# Nanobody side chains against a HicA family toxin, one trial at a time

The target is a type II toxin-antitoxin system HicA family toxin from Brevibacterium aurantiacum (the sequence may be one domain of it), and the binder is a nanobody.

Target sequence: MKPQKSKDVKKFIKSQGWTFIRQGRGSHELWGNPETGVKAPIPFGHKEISAGVLEEIEKLLPTNVPKEWK

Starting nanobody: QVQLQESGGGLVQPGGSLRLSCTASESSTNINSIGWYRQISGKERELVARIYFGFGMIDYSDSVKGRFTITRDNTKNTVYLQMNSLKRGDTAVYYCNAVEKVGGKFVKIWGQGTQVTVSS

The structures here are computed models, and so is every verdict on binding: read each one as a prediction, not a measurement. Residue numbers simply count along each chain as shown.

## CDR2 over Lys39 and Pro41

Trial 1 is Tyr52Phe. Predicted affinity falls, so the working design stays as it is. Tyr52, in the binder's CDR2, lies against the target's Lys39. The edit removes only the hydroxyl, and the model no longer places residue 52 with confidence. The likely reason is that the polar end of the tyrosine is useful beside a charged lysine, though the contacts don't show how.

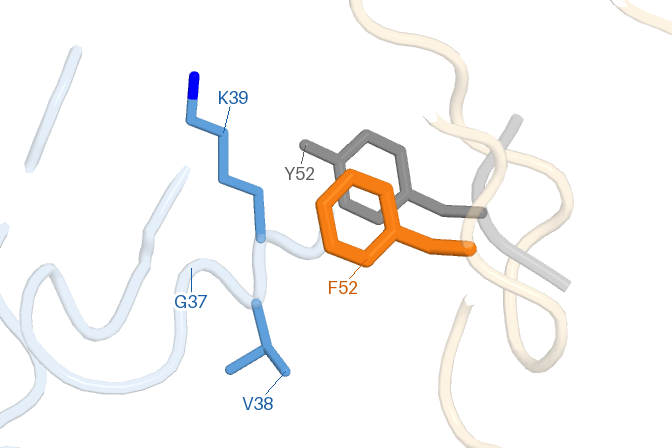
Close-up of Tyr52Phe, with the old side chain in gray, the new one in orange and the target's Gly37, Val38 and Lys39 in blue. Dashes in these pictures mark polar contacts in a single prediction; the text goes by what most predictions agree on, which may be fewer bonds.

Trial 2 is Asp59Gly. The variant underperforms the working design in silico and is not kept. Asp59, also in CDR2, forms a salt bridge with the target's Lys39. Glycine has no side chain, so that charge pairing must go, and the model offers no reliable contact in its place. Losing the negative charge opposite a lysine probably accounts for the drop.

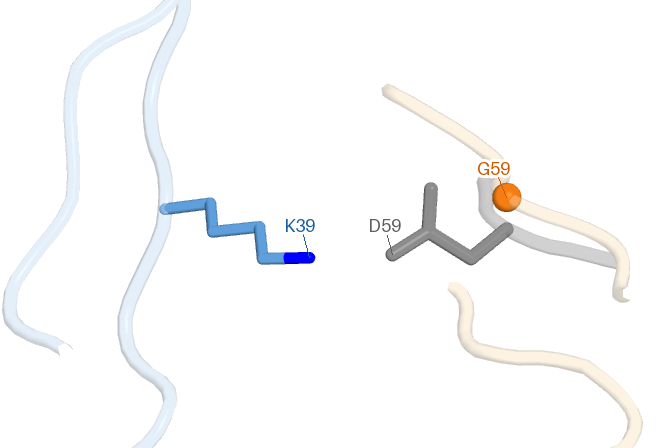
Close-up of Asp59Gly beside the target's Lys39.

Trial 3 is Phe55Ile. This one is also predicted to bind less well, and Phe55 stays. In the working design its ring covers the target's Ala40, Pro41, Glu56 and Leu60, a mostly greasy patch between a strand and a helix. Isoleucine is greasy too, but it carries its bulk close to the backbone and reaches less far, which may leave the patch poorly covered. The modelled position of Ile55 is too uncertain to check this.

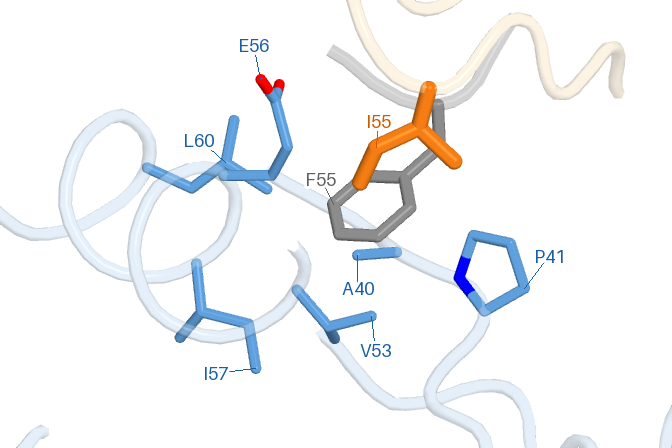
Close-up of Phe55Ile, with the target's Ala40, Pro41, Val53, Glu56, Ile57 and Leu60.

Trial 4 is Met57Phe. Predicted affinity rises, and Phe57 is carried forward into the working design. Met57 touches the target's Leu30, Lys39 and Pro41; Phe57 keeps Leu30 and Pro41 but gives up Lys39. The gain therefore doesn't come from touching more residues. A flat aromatic ring is often a good partner for proline and leucine, which is a plausible reason here.

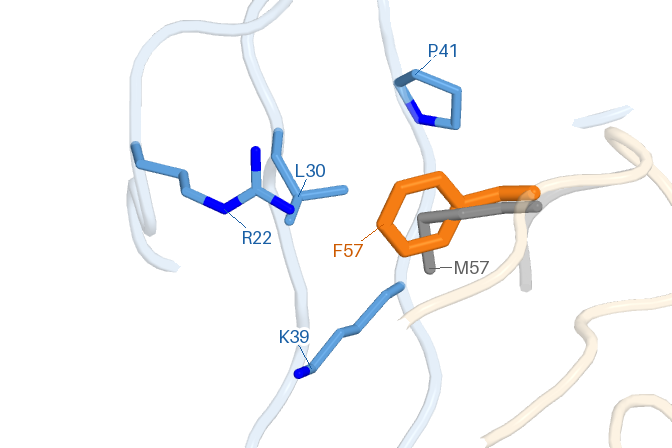
Close-up of Met57Phe, with the target's Arg22, Leu30, Lys39 and Pro41.

## Where CDR2 and CDR3 share the surface

Trial 5 is Tyr52Phe/Phe106Trp. The pair does far worse in silico, and neither edit is kept. Tyr52 now rests on the target's Val38 as well as Lys39. Phe106, in CDR3, sits among Thr36, Val38, Leu60, Leu61 and Pro62. Neither replacement gets a trustworthy position in the model. Tryptophan is larger than phenylalanine and may not fit a space already lined on several sides, but the trial can't divide the blame between the two edits.

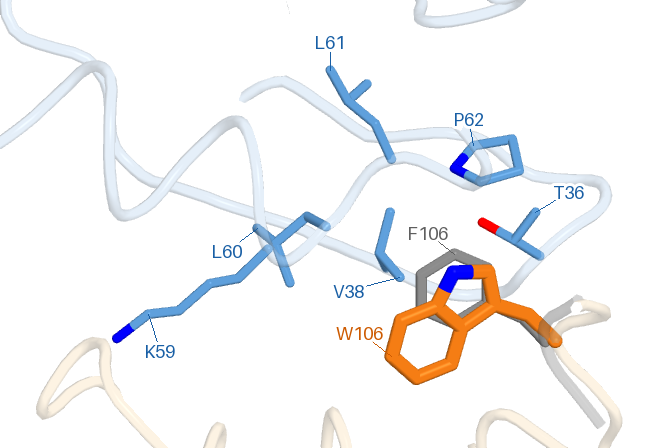
Close-up of Phe106Trp laid onto the earlier design's pose, with the target's Thr36, Val38, Lys59, Leu60, Leu61 and Pro62.

Trial 6 is Gly54Asn/Val99Arg. Together these edits lower predicted affinity, and the working design is unchanged. Gly54 in CDR2 only grazes the target's Glu56, while Asn54 is modelled hydrogen bonding to it. Val99 in CDR3 lightly meets Thr36 and Gly37, and Arg99 lies more fully against Gly37. Both positions appear to gain contact, so the contacts don't explain the loss, nor do they show which edit is responsible.

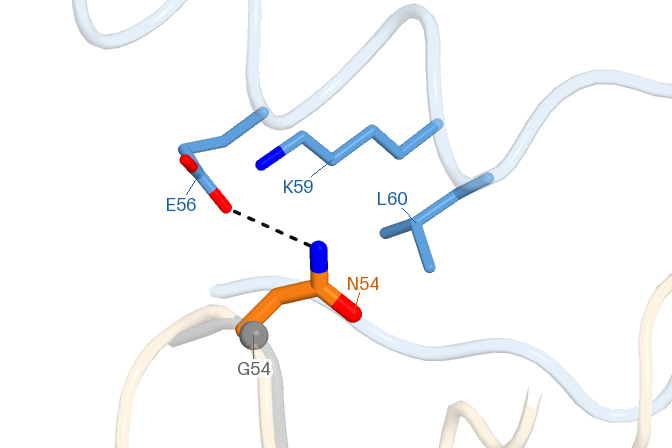
Close-up of Gly54Asn, with the target's Glu56, Lys59 and Leu60.

Trial 7 is Gly104Lys. Predicted affinity is essentially level, and the edit is not adopted. Residue 104, in CDR3, has only marginal contact with the target's Pro62, and that is equally true of the glycine and the lysine. A side chain that meets so little of the target probably has little to gain or lose.

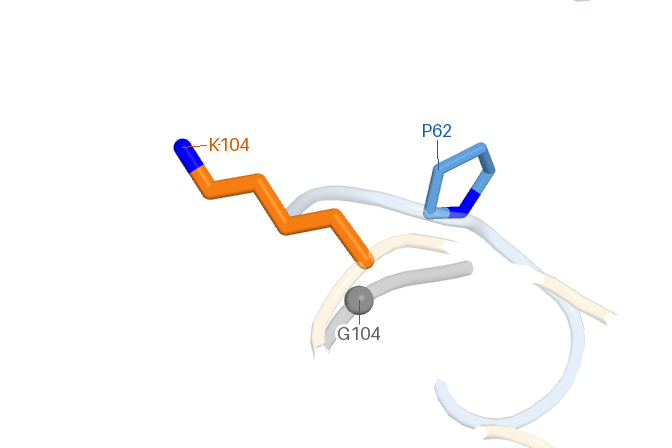
Close-up of Gly104Lys near the target's Pro62.

Trial 8 is Tyr52His/Phe55Val. The double variant underperforms in silico, so Tyr52 and Phe55 both remain. His52 still touches the target's Lys39 but loses Val38. Val55 holds on to Pro41 alone, giving up Ala40, Glu56 and Leu60. Both new side chains are smaller than the old ones, and reduced coverage is a reasonable explanation, with the two shares unknown.

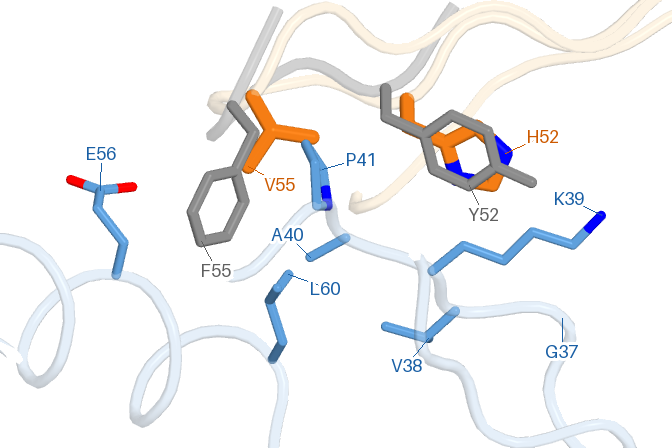
Close-up of Tyr52His and Phe55Val, with the target's Gly37, Val38, Lys39, Ala40, Pro41, Glu56 and Leu60.

Trial 9 is Gly54Ala/Asp59His. Predicted affinity falls sharply, and the working design stands. Asp59 gives up its salt bridge with the target's Lys39, and histidine can't supply the negative charge that made it. Gly54 had little contact to lose. The missing charge is the natural suspect, since Asp59Gly alone also hurt in the starting design, but the model is unsure of both new residues and Gly54Ala is never tested by itself.

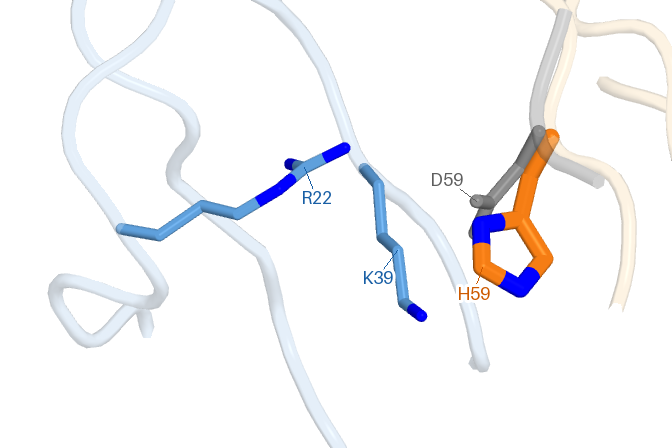
Close-up of Asp59His, with the target's Arg22 and Lys39.

Trial 10 is Gly54Asn/Phe57Tyr. The pair outperforms the working design in silico, and both edits are carried forward. Asn54 hydrogen bonds to the target's Glu56 and also lies against Leu60. Tyr57 keeps Phe57's contacts with Leu30 and Pro41 and adds a hydrogen bond to Arg22. A plausible reading is that polar groups are added without giving up the greasy contacts, though the trial doesn't say how much each edit contributes.

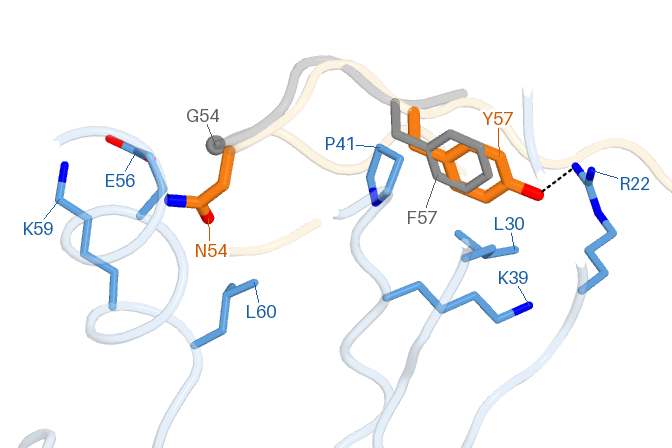
Close-up of Gly54Asn and Phe57Tyr, with the target's Arg22, Leu30, Lys39, Pro41, Glu56, Lys59 and Leu60.

## CDR3 from Thr36 to Pro62

Trial 11 is Lys101Arg/Phe106Tyr. The outcome is a large predicted loss, and the working design keeps Lys101 and Phe106. The side chain of Lys101 hydrogen bonds to the target's backbone at Lys59 and Leu61, next to the spot that Phe106 fills. Arginine keeps the positive charge but has a different shape, and tyrosine brings a hydroxyl into largely greasy surroundings. Either change could be costly; the model settles on no clear position for them.

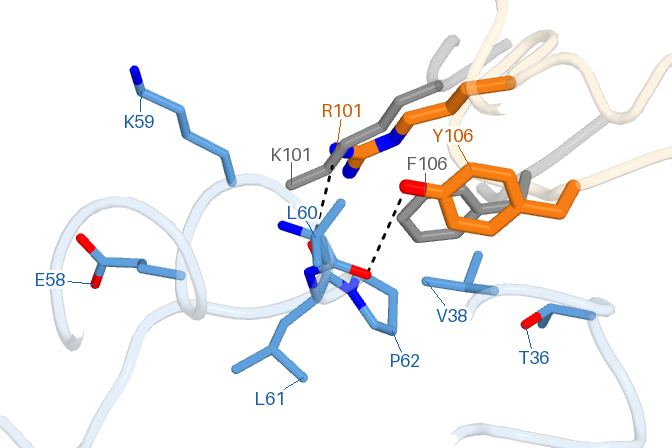
Close-up of Lys101Arg and Phe106Tyr, with the target's Thr36, Val38, Glu58, Lys59, Leu60, Leu61 and Pro62.

Trial 12 is Gly104Lys, now tried with Asn54 and Tyr57 in place. Again there is no real change in predicted affinity, and Gly104 stays. Contact with the target's Pro62 is as slight as before, in keeping with a position at the margin of the interface.

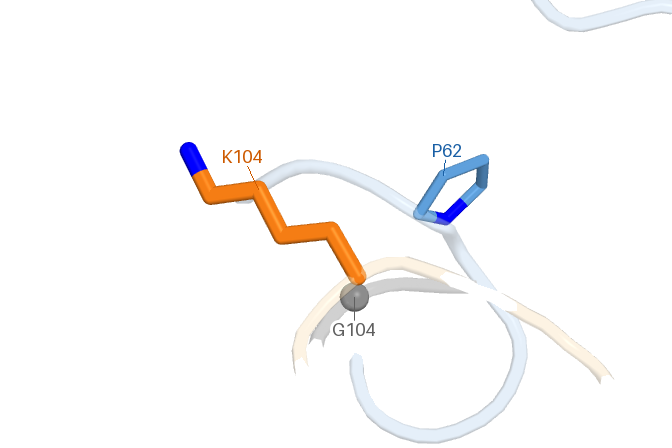
Close-up of Gly104Lys in the updated design, near the target's Pro62.

Trial 13 is Val99Arg. Alone, it lowers predicted affinity and is left out. Yet Arg99 gains a hydrogen bond to the target's backbone at Thr36 and a contact with Gly37, and the binder's Asn32 comes to rest on Leu60. The contacts alone would suggest the opposite result. Perhaps holding a long, flexible side chain in place costs more than these contacts return.

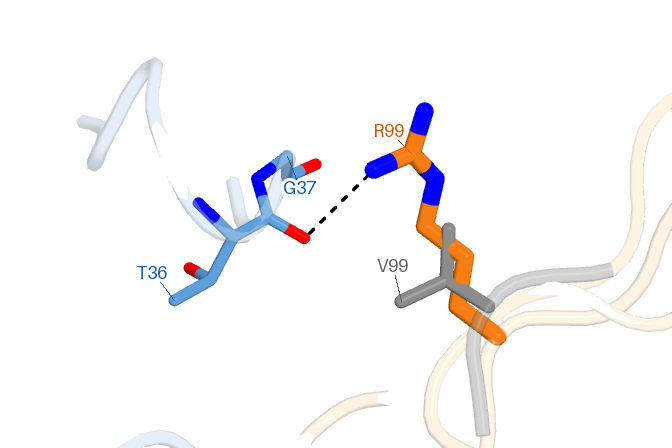
Close-up of Val99Arg, with the target's Thr36 and Gly37.

Trial 14 is Lys101Tyr/Phe106His. Predicted affinity drops a long way, and neither edit is retained. Tyr101 lacks the positive charge of Lys101, which reaches the target's backbone at Lys59 and Leu61. His106 is smaller and more polar than the phenylalanine it replaces among Thr36, Val38, Leu60, Leu61 and Pro62. Both differences probably count against the pair, but it can't be split, and neither new side chain is confidently placed.

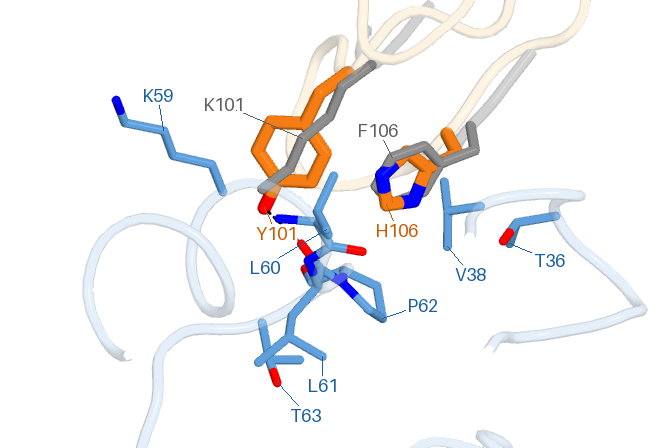
Close-up of Lys101Tyr and Phe106His, with the target's Thr36, Val38, Lys59, Leu60, Leu61, Pro62 and Thr63.

## Around the helix residue Leu60

Trial 15 is Phe55Leu. The variant outperforms the working design in silico, and Leu55 is carried forward. It keeps Phe55's contacts with the target's Ala40, Pro41 and Glu56, and trades Leu60 for Val53. The binder's Asn32 now lies on Leu60 instead. Leucine is as greasy as isoleucine but branches farther from the backbone, which may suit this patch better.

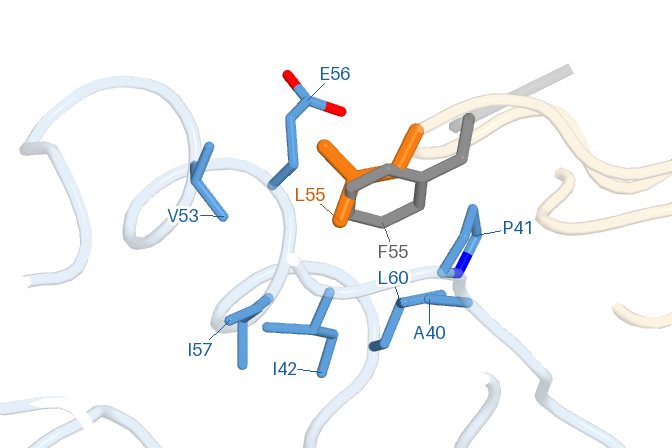
Close-up of Phe55Leu, with the target's Ala40, Pro41, Ile42, Val53, Glu56, Ile57 and Leu60.

Trial 16 is Asn32Tyr/Phe106Val. The pair falls far behind in silico, and the working design is unchanged. Asn32, in CDR1, touches the target's Leu60, and Phe106 touches that same leucine along with Thr36, Val38, Leu61 and Pro62. Valine is much smaller than phenylalanine and probably leaves part of that space empty. Tyr32 may add to the trouble, but the uncertain model can't say.

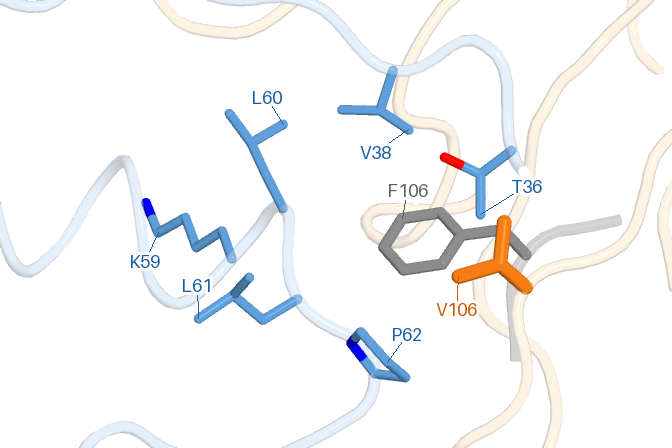
Close-up of Phe106Val, with the target's Thr36, Val38, Lys59, Leu60, Leu61 and Pro62.

The best design overall is thus the start plus Gly54Asn, Phe55Leu and Met57Tyr, the last reached by way of phenylalanine. Its predicted affinity is far above that of the starting nanobody.

Final nanobody: QVQLQESGGGLVQPGGSLRLSCTASESSTNINSIGWYRQISGKERELVARIYFNLGYIDYSDSVKGRFTITRDNTKNTVYLQMNSLKRGDTAVYYCNAVEKVGGKFVKIWGQGTQVTVSS

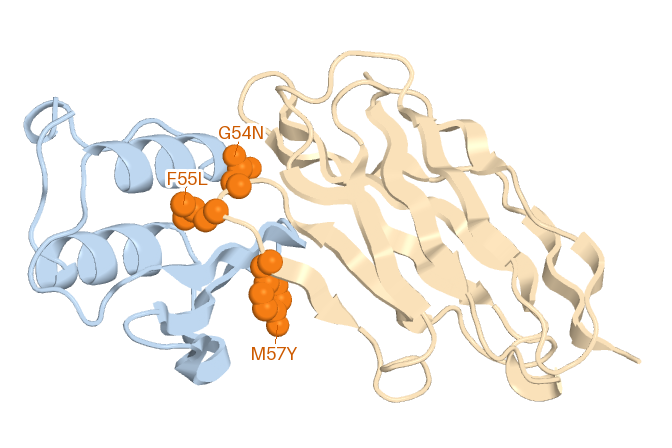
The whole final complex, with the target in pale blue, the binder in pale orange and the side chains that differ from the start as orange spheres.

## What this target wants from a binder

The predictions favor a CDR2 that mixes greasy and polar side chains. Position 57 wants an aromatic ring over the target's Leu30 and Pro41; phenylalanine beats methionine, and tyrosine does well alongside Asn54. Position 55 wants a greasy side chain of the right shape: leucine is favored over phenylalanine, while isoleucine lost to phenylalanine in the earlier background and valine failed only as part of a pair.

Near Lys39, keep Asp59 for its negative charge and Tyr52 for its polar-ended ring. Asparagine at 54 can reach Glu56, but its benefit is never isolated: it appears in one losing pair and one winning pair.

In CDR3, Phe106 and Lys101 look best left alone. Tryptophan, tyrosine, histidine and valine at 106 all coincide with large losses, though always beside a second edit, and both replacements of Lys101 share that limitation. Avoid arginine at 99, even though it appears to add contacts. Position 104 tolerates lysine without evident benefit, so it is a poor place to look for affinity. Asn32 is worth keeping for now, as its only replacement was tested together with a change at 106.